Changes to a minibinder against an NAD(P)-binding domain-containing protein

The target is an NAD(P)-binding domain-containing protein, possibly just one domain of it.

Target sequence: MNFNEKRIIITGAAGFIGSNLTDALLEKGAEVIGVDNLFNGRLDNLEIALKNKKFEFHKGDIRDLNFLLDMFKDIDIVYHQAAFTSVPQSVKMPENCNDVNVNGVLNVLNAARRANVDKVIFASSSGYLHLSLHNSR

Starting binder sequence: DILLEILDKAIEAFDKTGSQAEAFQVQLDVFIAFLKEAYELLENSTDEEEKAELEKLIKSIVKANKKAFKELIKYIKEKEAQQ

In silico complex, binder last:
């Protein structure tokens, strides 16, 4: 896939994996919008990206569907990274973390469908899971 | 059975690694895989009755995942109590 001139959202962009993905996509010529609630993510991870004119950062929570609907306007690809990165907290408060991760996945999927996003990509332990929302187009 | 597939994979991961975190990640991965398949079918559907059944399927995947997660927690607690 050619990422040049694509508009991409990364949820969990301020995390370790999300920030490296951000830097890589910007290097490939994408416009990147990073979304993170900064609970575990750190803006320090985005130091290089924040100097790039093609990068924007928005603090927000993926459990807020209205926030996602606003952010997903004119977006080609969503990388949903936030659900993958909260391992230490999932050990301490597993039911709470599971509810957050489940609601986050559902909100991202529903917002992406309503905003006509082309593809949603989910991080997993075995790599990425790709969902194309335009299979019949 | 969606519940059993999610639960069995997560238990297998816990039994192999002894890690709660790994088991929870596997449970989430399997859940996302079921959702991905259901949403792909929904996106490709042109029949309103089929769409309604697929939305019902998505809700059932969510319910199965919640129940599987509660059973996984119970299993892990029982294993830790045996030490």
């Amino acid at each position: 896939m050619n990422f040049n001139e694509k508009r991409i959202i990364i949820t969990g962009a301020a995390g370790f994996i999300g920030s490296n993905l951000t830097d890589a996509l910007l290097e490939k010529g994408a416009e990147v919008i990073g979304v993170d609630n900064l609970f575990n993510g750190r803006l320090d991870n985005l130091e290089i990206a924040l100097k790039n004119k093609k990068f924007e950062f928005h603090k927000g929570d993926i459990r807020d569907l209205n926030f996602l609907l606003d952010m997903f306007k004119d977006i080609d690809i969503v990388y949903h990274q936030a659900a993958f990165t909260s391992v230490p907290q999932s050990v301490k408060m597993p039911e709470n973390c599971n509810d957050v991760n489940v609601n986050g996945v559902l909100n991202v999927l529903n917002a992406a469908r309503r905003a006509n996003v082309d593809k949603v990509i989910f991080a997993s332990s075995s790599g990425y899971l790709h969902l194309s929302l335009h299979n019949s187009r | 059975d969606i519940l059993l597939e999610i639960l069995d994979k997560a238990i297998e991961a816990f039994d192999k690694t002894g890690s709660q975190a790994e088991a929870f990640q596997v449970q989430l991965d399997v859940f996302i895989a079921f959702l991905k398949e259901a949403y792909e079918l929904l996106e490709n559907s042109t029949d309103e009755e089929e769409k309604a059944e697929l939305e019902k399927l998505i809700k059932s995947i969510v319910k199965a995942n919640k129940k599987a997660f509660k059973e996984l927690i119970k299993y892990i607690k029982e294993k830790e109590a045996q030490q």

Every structure and binding effect here is a computational prediction, not a measurement.

1. F24Y, when placed in the starting design, favorably shifts predicted binding. On the binder's second helix, either ring rests against target S90 and P94, and the added hydroxyl plausibly suits this partly polar spot. Elsewhere, binder Q20 now meets target V91, and binder I73 meets target E95. This design becomes the running best.

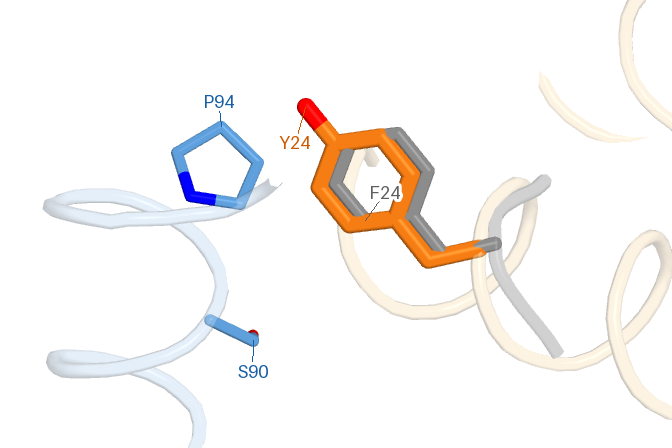
F24Y beside target S90 and P94, with the old side chain in gray, the new one in orange and target residues in blue. The close-ups each come from a single predicted structure, whose polar contacts are dashed; the discussion ignores those that don't recur across predictions.

2. Following E43L/K70F, the modelled complex is far less stable. Before the changes, binder E43 on helix 2 forms a salt bridge with target R113 and touches L133, while binder K70 on helix 3 grazes target E95. Afterwards the binder cannot be placed reliably. Losing the charge pair may matter, but neither change is isolated, and both are dropped.

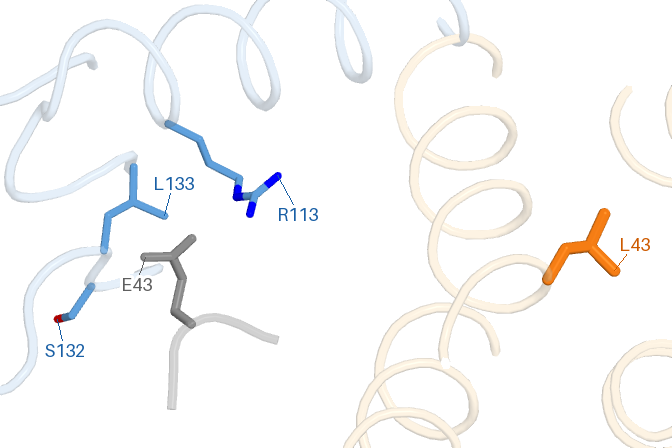
E43L overlaid on the earlier design's pose, with target R113, S132 and L133.

3. Under E22Y, predicted binding is far worse. Binder E22, on helix 2, has no consistent contact with the target, and the tyrosine design has no trustworthy bound arrangement. The contacts do not explain the loss, and E22 stays.

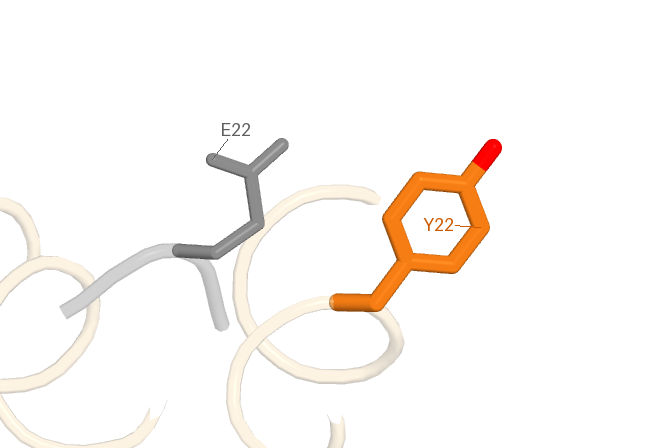
E22Y overlaid on the earlier design's pose, with no target residue near enough to draw.

4. Owing to K36I, the modelled complex strengthens. The lysine on helix 2 touches only target H130, whereas isoleucine also reaches F122, L129 and L131. A branched hydrocarbon probably fits this largely hydrophobic patch better than a flexible, charged side chain does. I36 joins Y24 in the running best.

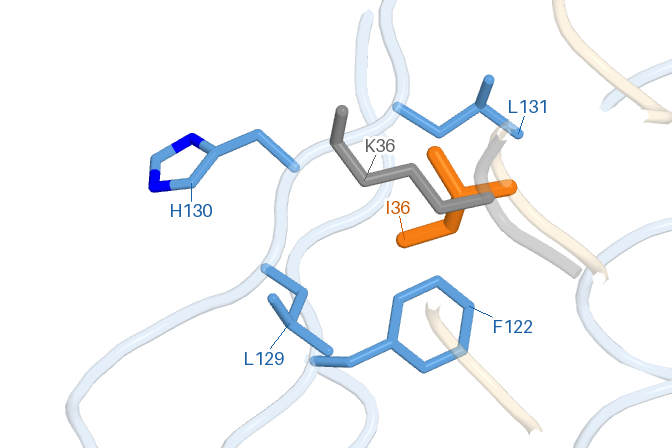
K36I among target F122, L129, H130 and L131.

5. Q20R/E43D, when placed in the running best, shifts predicted binding favorably. Early in helix 2, R20 only brushes target V91, which glutamine packed against. At the far end, D43 gives up the salt bridge to target R113, keeps L133 and hydrogen-bonds to the backbone of H134. Binder A21 gains target S86, binder Y24 and Q25 gain target T85 (Q25 by a hydrogen bond), and binder Y39 loses target L131. Both changes carry forward, with no way to divide the credit.

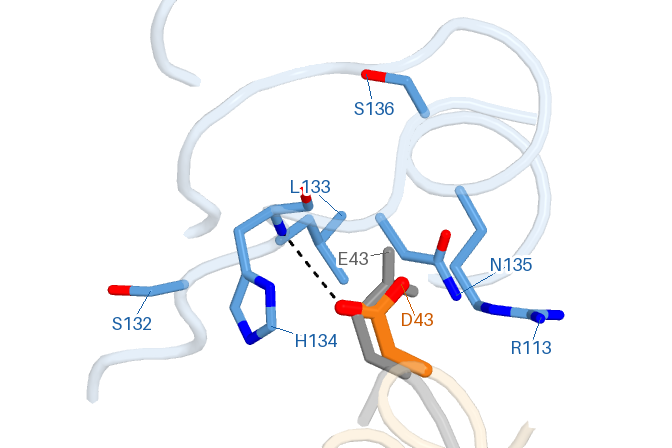
E43D with target R113 and the stretch from S132 to S136.

6. Following Y39F, the complex is predicted to be less stable. Binder Y39, on helix 2, lies against target L109, N110 and R113 and hydrogen-bonds to N110. Phenylalanine still touches L109 and N110 but loses the bond and the R113 contact. The hydroxyl seems to anchor the ring at this polar edge, so Y39 stays.

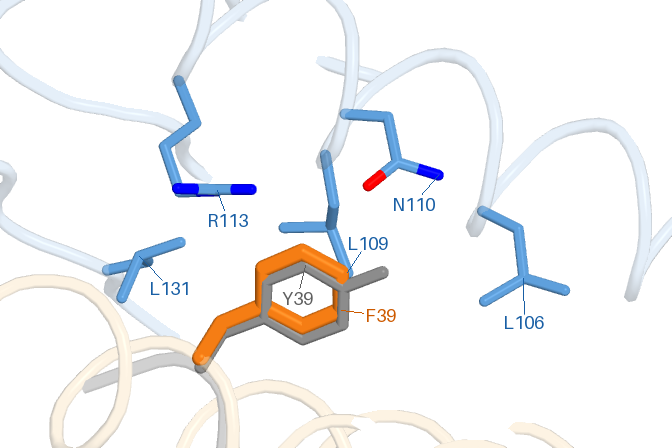
Y39F near target L109, N110 and R113.

7. Under D43F, computed binding is worse. The ring leans on target R113, abandoning L133 and the H134 backbone bond, which a phenylalanine side chain cannot make. The distant contacts with target T85 and S86 also disappear. The new packing apparently fails to cover these losses, and D43 is kept.

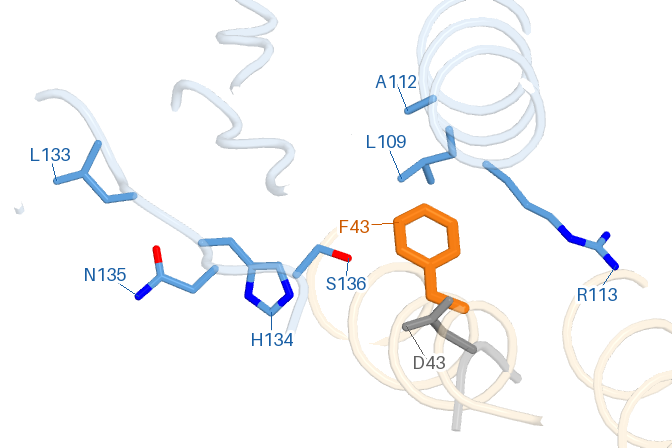
D43F with nearby target residues including R113, L133 and H134.

8. Owing to A21E, the predicted complex weakens. The alanine on helix 2 sits against target S86, while glutamate only skims V87 and P88, and binder Y24 and Q25 lose target T85. A small side chain likely lets the helix approach this target loop more closely. A21 remains.

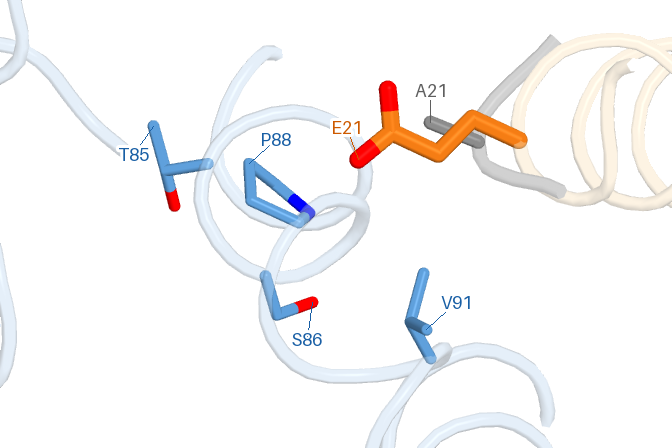
A21E beside target T85, S86, P88 and V91.

9. Placing L42E in the running best shifts predicted binding unfavorably. Leucine, late in helix 2, packs against target R113, and glutamate turns that contact into a salt bridge. However, packing is lost between binder Y39 and target N110, and between binder D43 and target L133. The charge pair may be worth less than the packing it disturbs, and L42 stays.

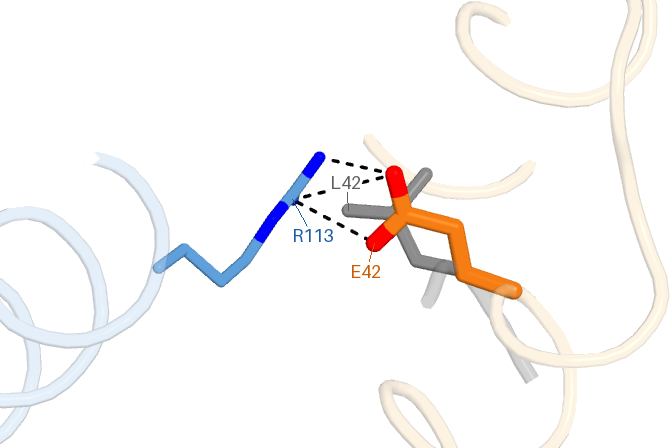
L42E next to target R113.

10. Following F69A, the modelled complex is much less stable. From helix 3, the phenylalanine spans target P94, E95 and N98, whereas alanine hardly reaches N98. The contacts with target T85 and S86 go too, although binder R20 picks up target V91 and binder Q25 picks up target F84. The ring's coverage of this target helix appears important, and F69 is retained.

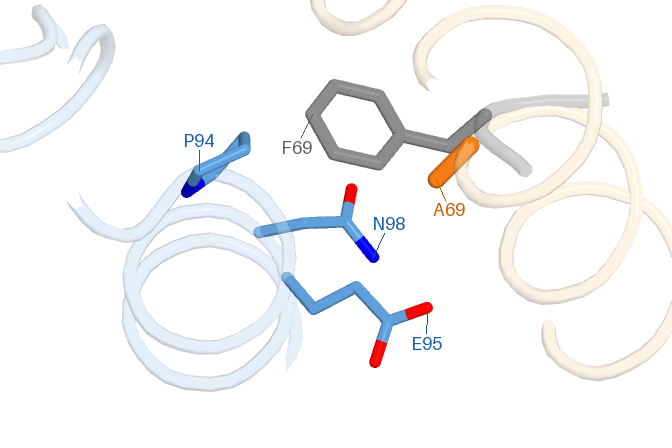
F69A facing target P94, E95 and N98.

11. Under L28F/Y39F, predicted binding is worse. In the middle of helix 2, L28 touches target N101, and F28 adds A83, V102 and V105. Binder F39 keeps its packing but loses the hydrogen bond to target N110, and the target T85 and S86 contacts vanish. Y39F is already unfavorable alone, so L28F fails to rescue it, but its own effect is unknown. Neither is kept.

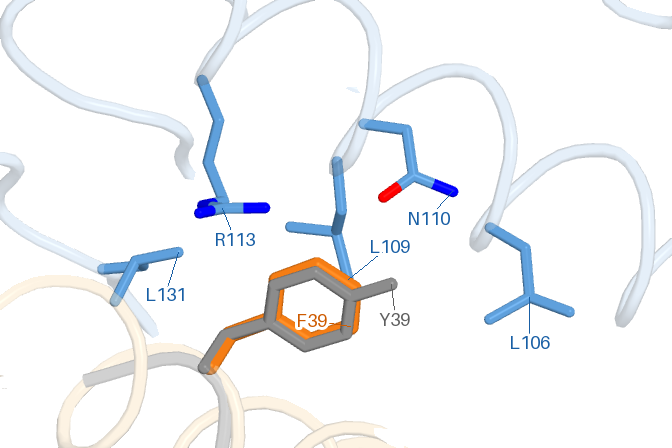
Y39F with target L106, L109, N110, R113 and L131.

12. Owing to Y24F/D43S, the computed complex weakens. Binder F24 holds target S90 but lets go of T85 and P94. Binder S43 preserves the bond to the target H134 backbone but loses L133, and binder A21 and Q25 lose their holds on target S86 and T85. The result agrees with the earlier preference for tyrosine at 24, though either change could contribute. Both are discarded.

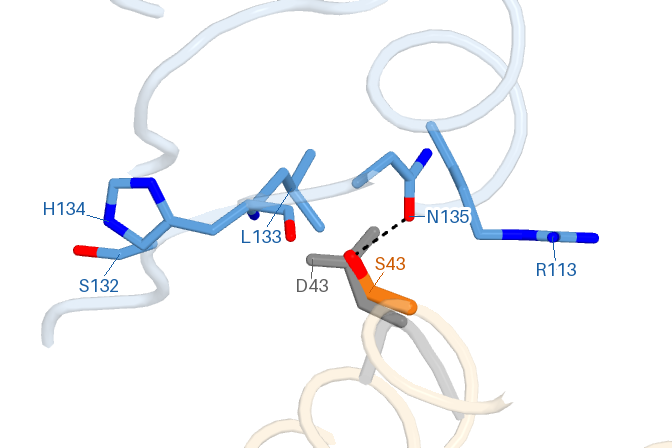
D43S near target R113, L133 and H134.

13. D43F/S45A, when placed in the running best, unfavorably shifts predicted binding. This time F43 touches target L133, but the H134 bond and the T85 and S86 contacts are again lost. Binder position 45, in a loop, makes no lasting target contact as serine or alanine. D43F is the likelier cause, given its effect alone, and the running best stands.

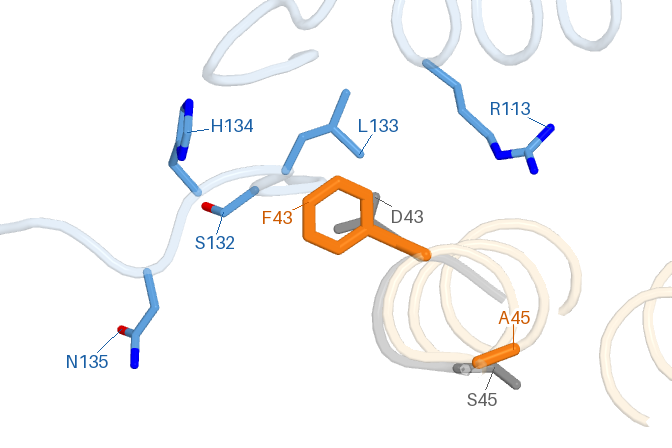
D43F/S45A with target R113 and the stretch from S132 to N135.

14. Following D43F/F69W, the predicted complex is far less stable. Binder F43 contacts target R113 and L133 without bonding to H134. Binder W69 keeps target N98 but trades packing against P94 and E95 for a bond to the P94 backbone. Binder E55 gains a salt bridge to target R113, while target T85 and S86 are released. The loss exceeds that of D43F alone, suggesting that tryptophan fits poorly. Neither change survives.

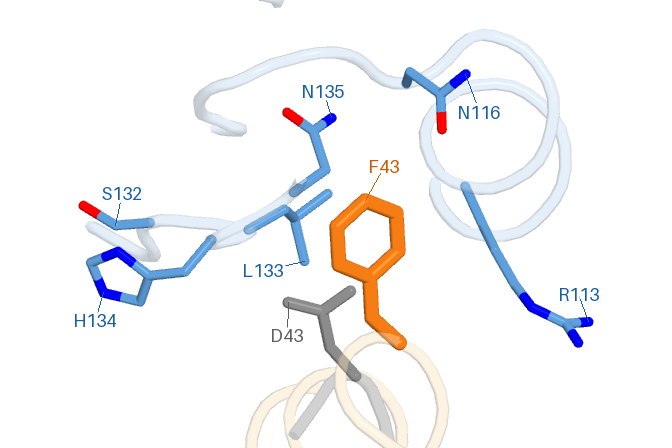
D43F amid target residues including R113, N116, L133 and H134.

15. Under L35Y, modelled binding is far worse. Both side chains reach from helix 2 to target L106 and L109. Binder D43 gains a salt bridge to target R113, and the target T85 and S86 contacts drop out. The unchanged local partners explain little, but a bulky, polar-tipped ring may sit badly against leucines. L35 stays.

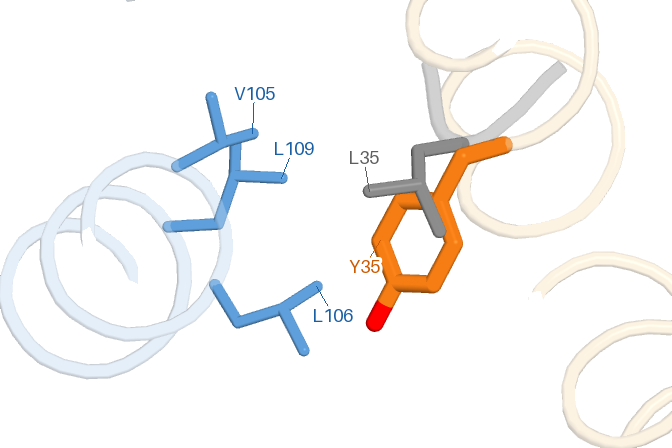
L35Y against target V105, L106 and L109.

16. Owing to F69Y, the complex is expected to weaken. Tyrosine keeps target P94 and N98 and bonds to the P94 backbone, but loses E95. Binder Y24 loses target T85 and P94, and binder A21 loses target S86, while binder R20 and Q25 gain target V91 and F84, respectively. Accommodating the hydroxyl may disturb the neighboring packing. F69 is kept.

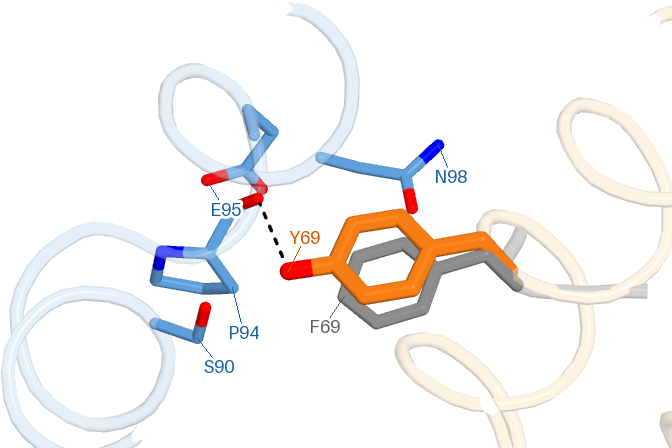
F69Y with target S90, P94, E95 and N98.

17. Placing V62F in the running best shifts predicted binding sharply for the worse. Valine on helix 3 touches target L106, and phenylalanine adds V102. Binder R20 gains target V91, but the target T85 and S86 contacts are lost. The larger ring may wedge the helices apart, and the change is dropped.

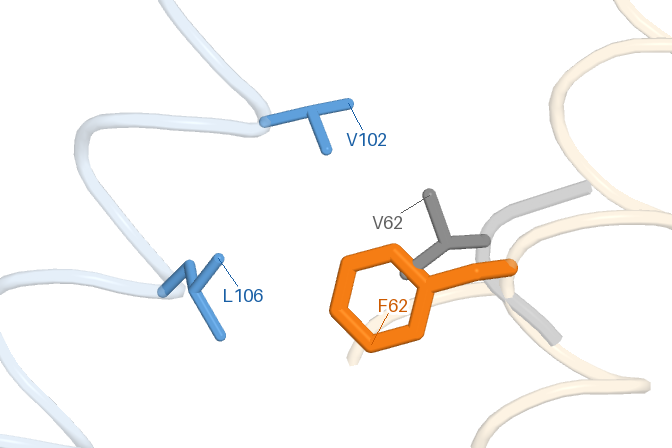
V62F beside target V102 and L106.

The overall best is design 5, carrying Q20R/F24Y/K36I/E43D. It is predicted to bind far better than the start, with a confidently modelled interface.

Final binder sequence: DILLEILDKAIEAFDKTGSRAEAYQVQLDVFIAFLIEAYELLDNSTDEEEKAELEKLIKSIVKANKKAFKELIKYIKEKEAQQ

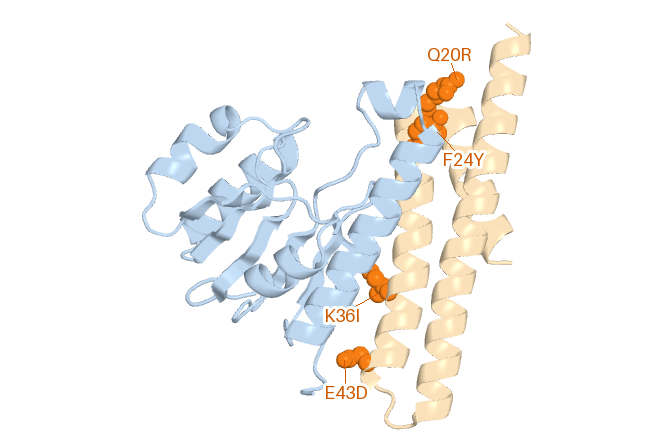
The whole final complex, with the target in pale blue, the binder in pale orange and side chains that differ from the start as orange spheres.

The predictions favor a hydrophobic center carried mostly by binder helix 2. Binder I32 and I36 cover target F122 and L129, while binder L28, F31, L35 and, from helix 3, V62 line the target helix from N101 to L109. Isoleucine is preferred to lysine at 36, and positions 35 and 62 favor their aliphatic residues over the rings tried.

Around that center, the favored aromatic depends on the site: tyrosine at binder 24 near target S90 and P94, tyrosine at 39 to bond with target N110, and phenylalanine at 69 across target P94, E95 and N98. Toward the ends of helix 2, the models favor a small residue at 21, leucine at 42 and aspartate at 43, although D43 arrives together with R20. Binder Q25 and D29 supply hydrogen bonds to target T85 and S125, but are never varied.

The predictions argue against hydrophobic replacements at binder 43, tyrosine at 22 despite the lack of steady contact there, and giving up established packing for a new salt bridge or hydrogen bond at 42 or 69.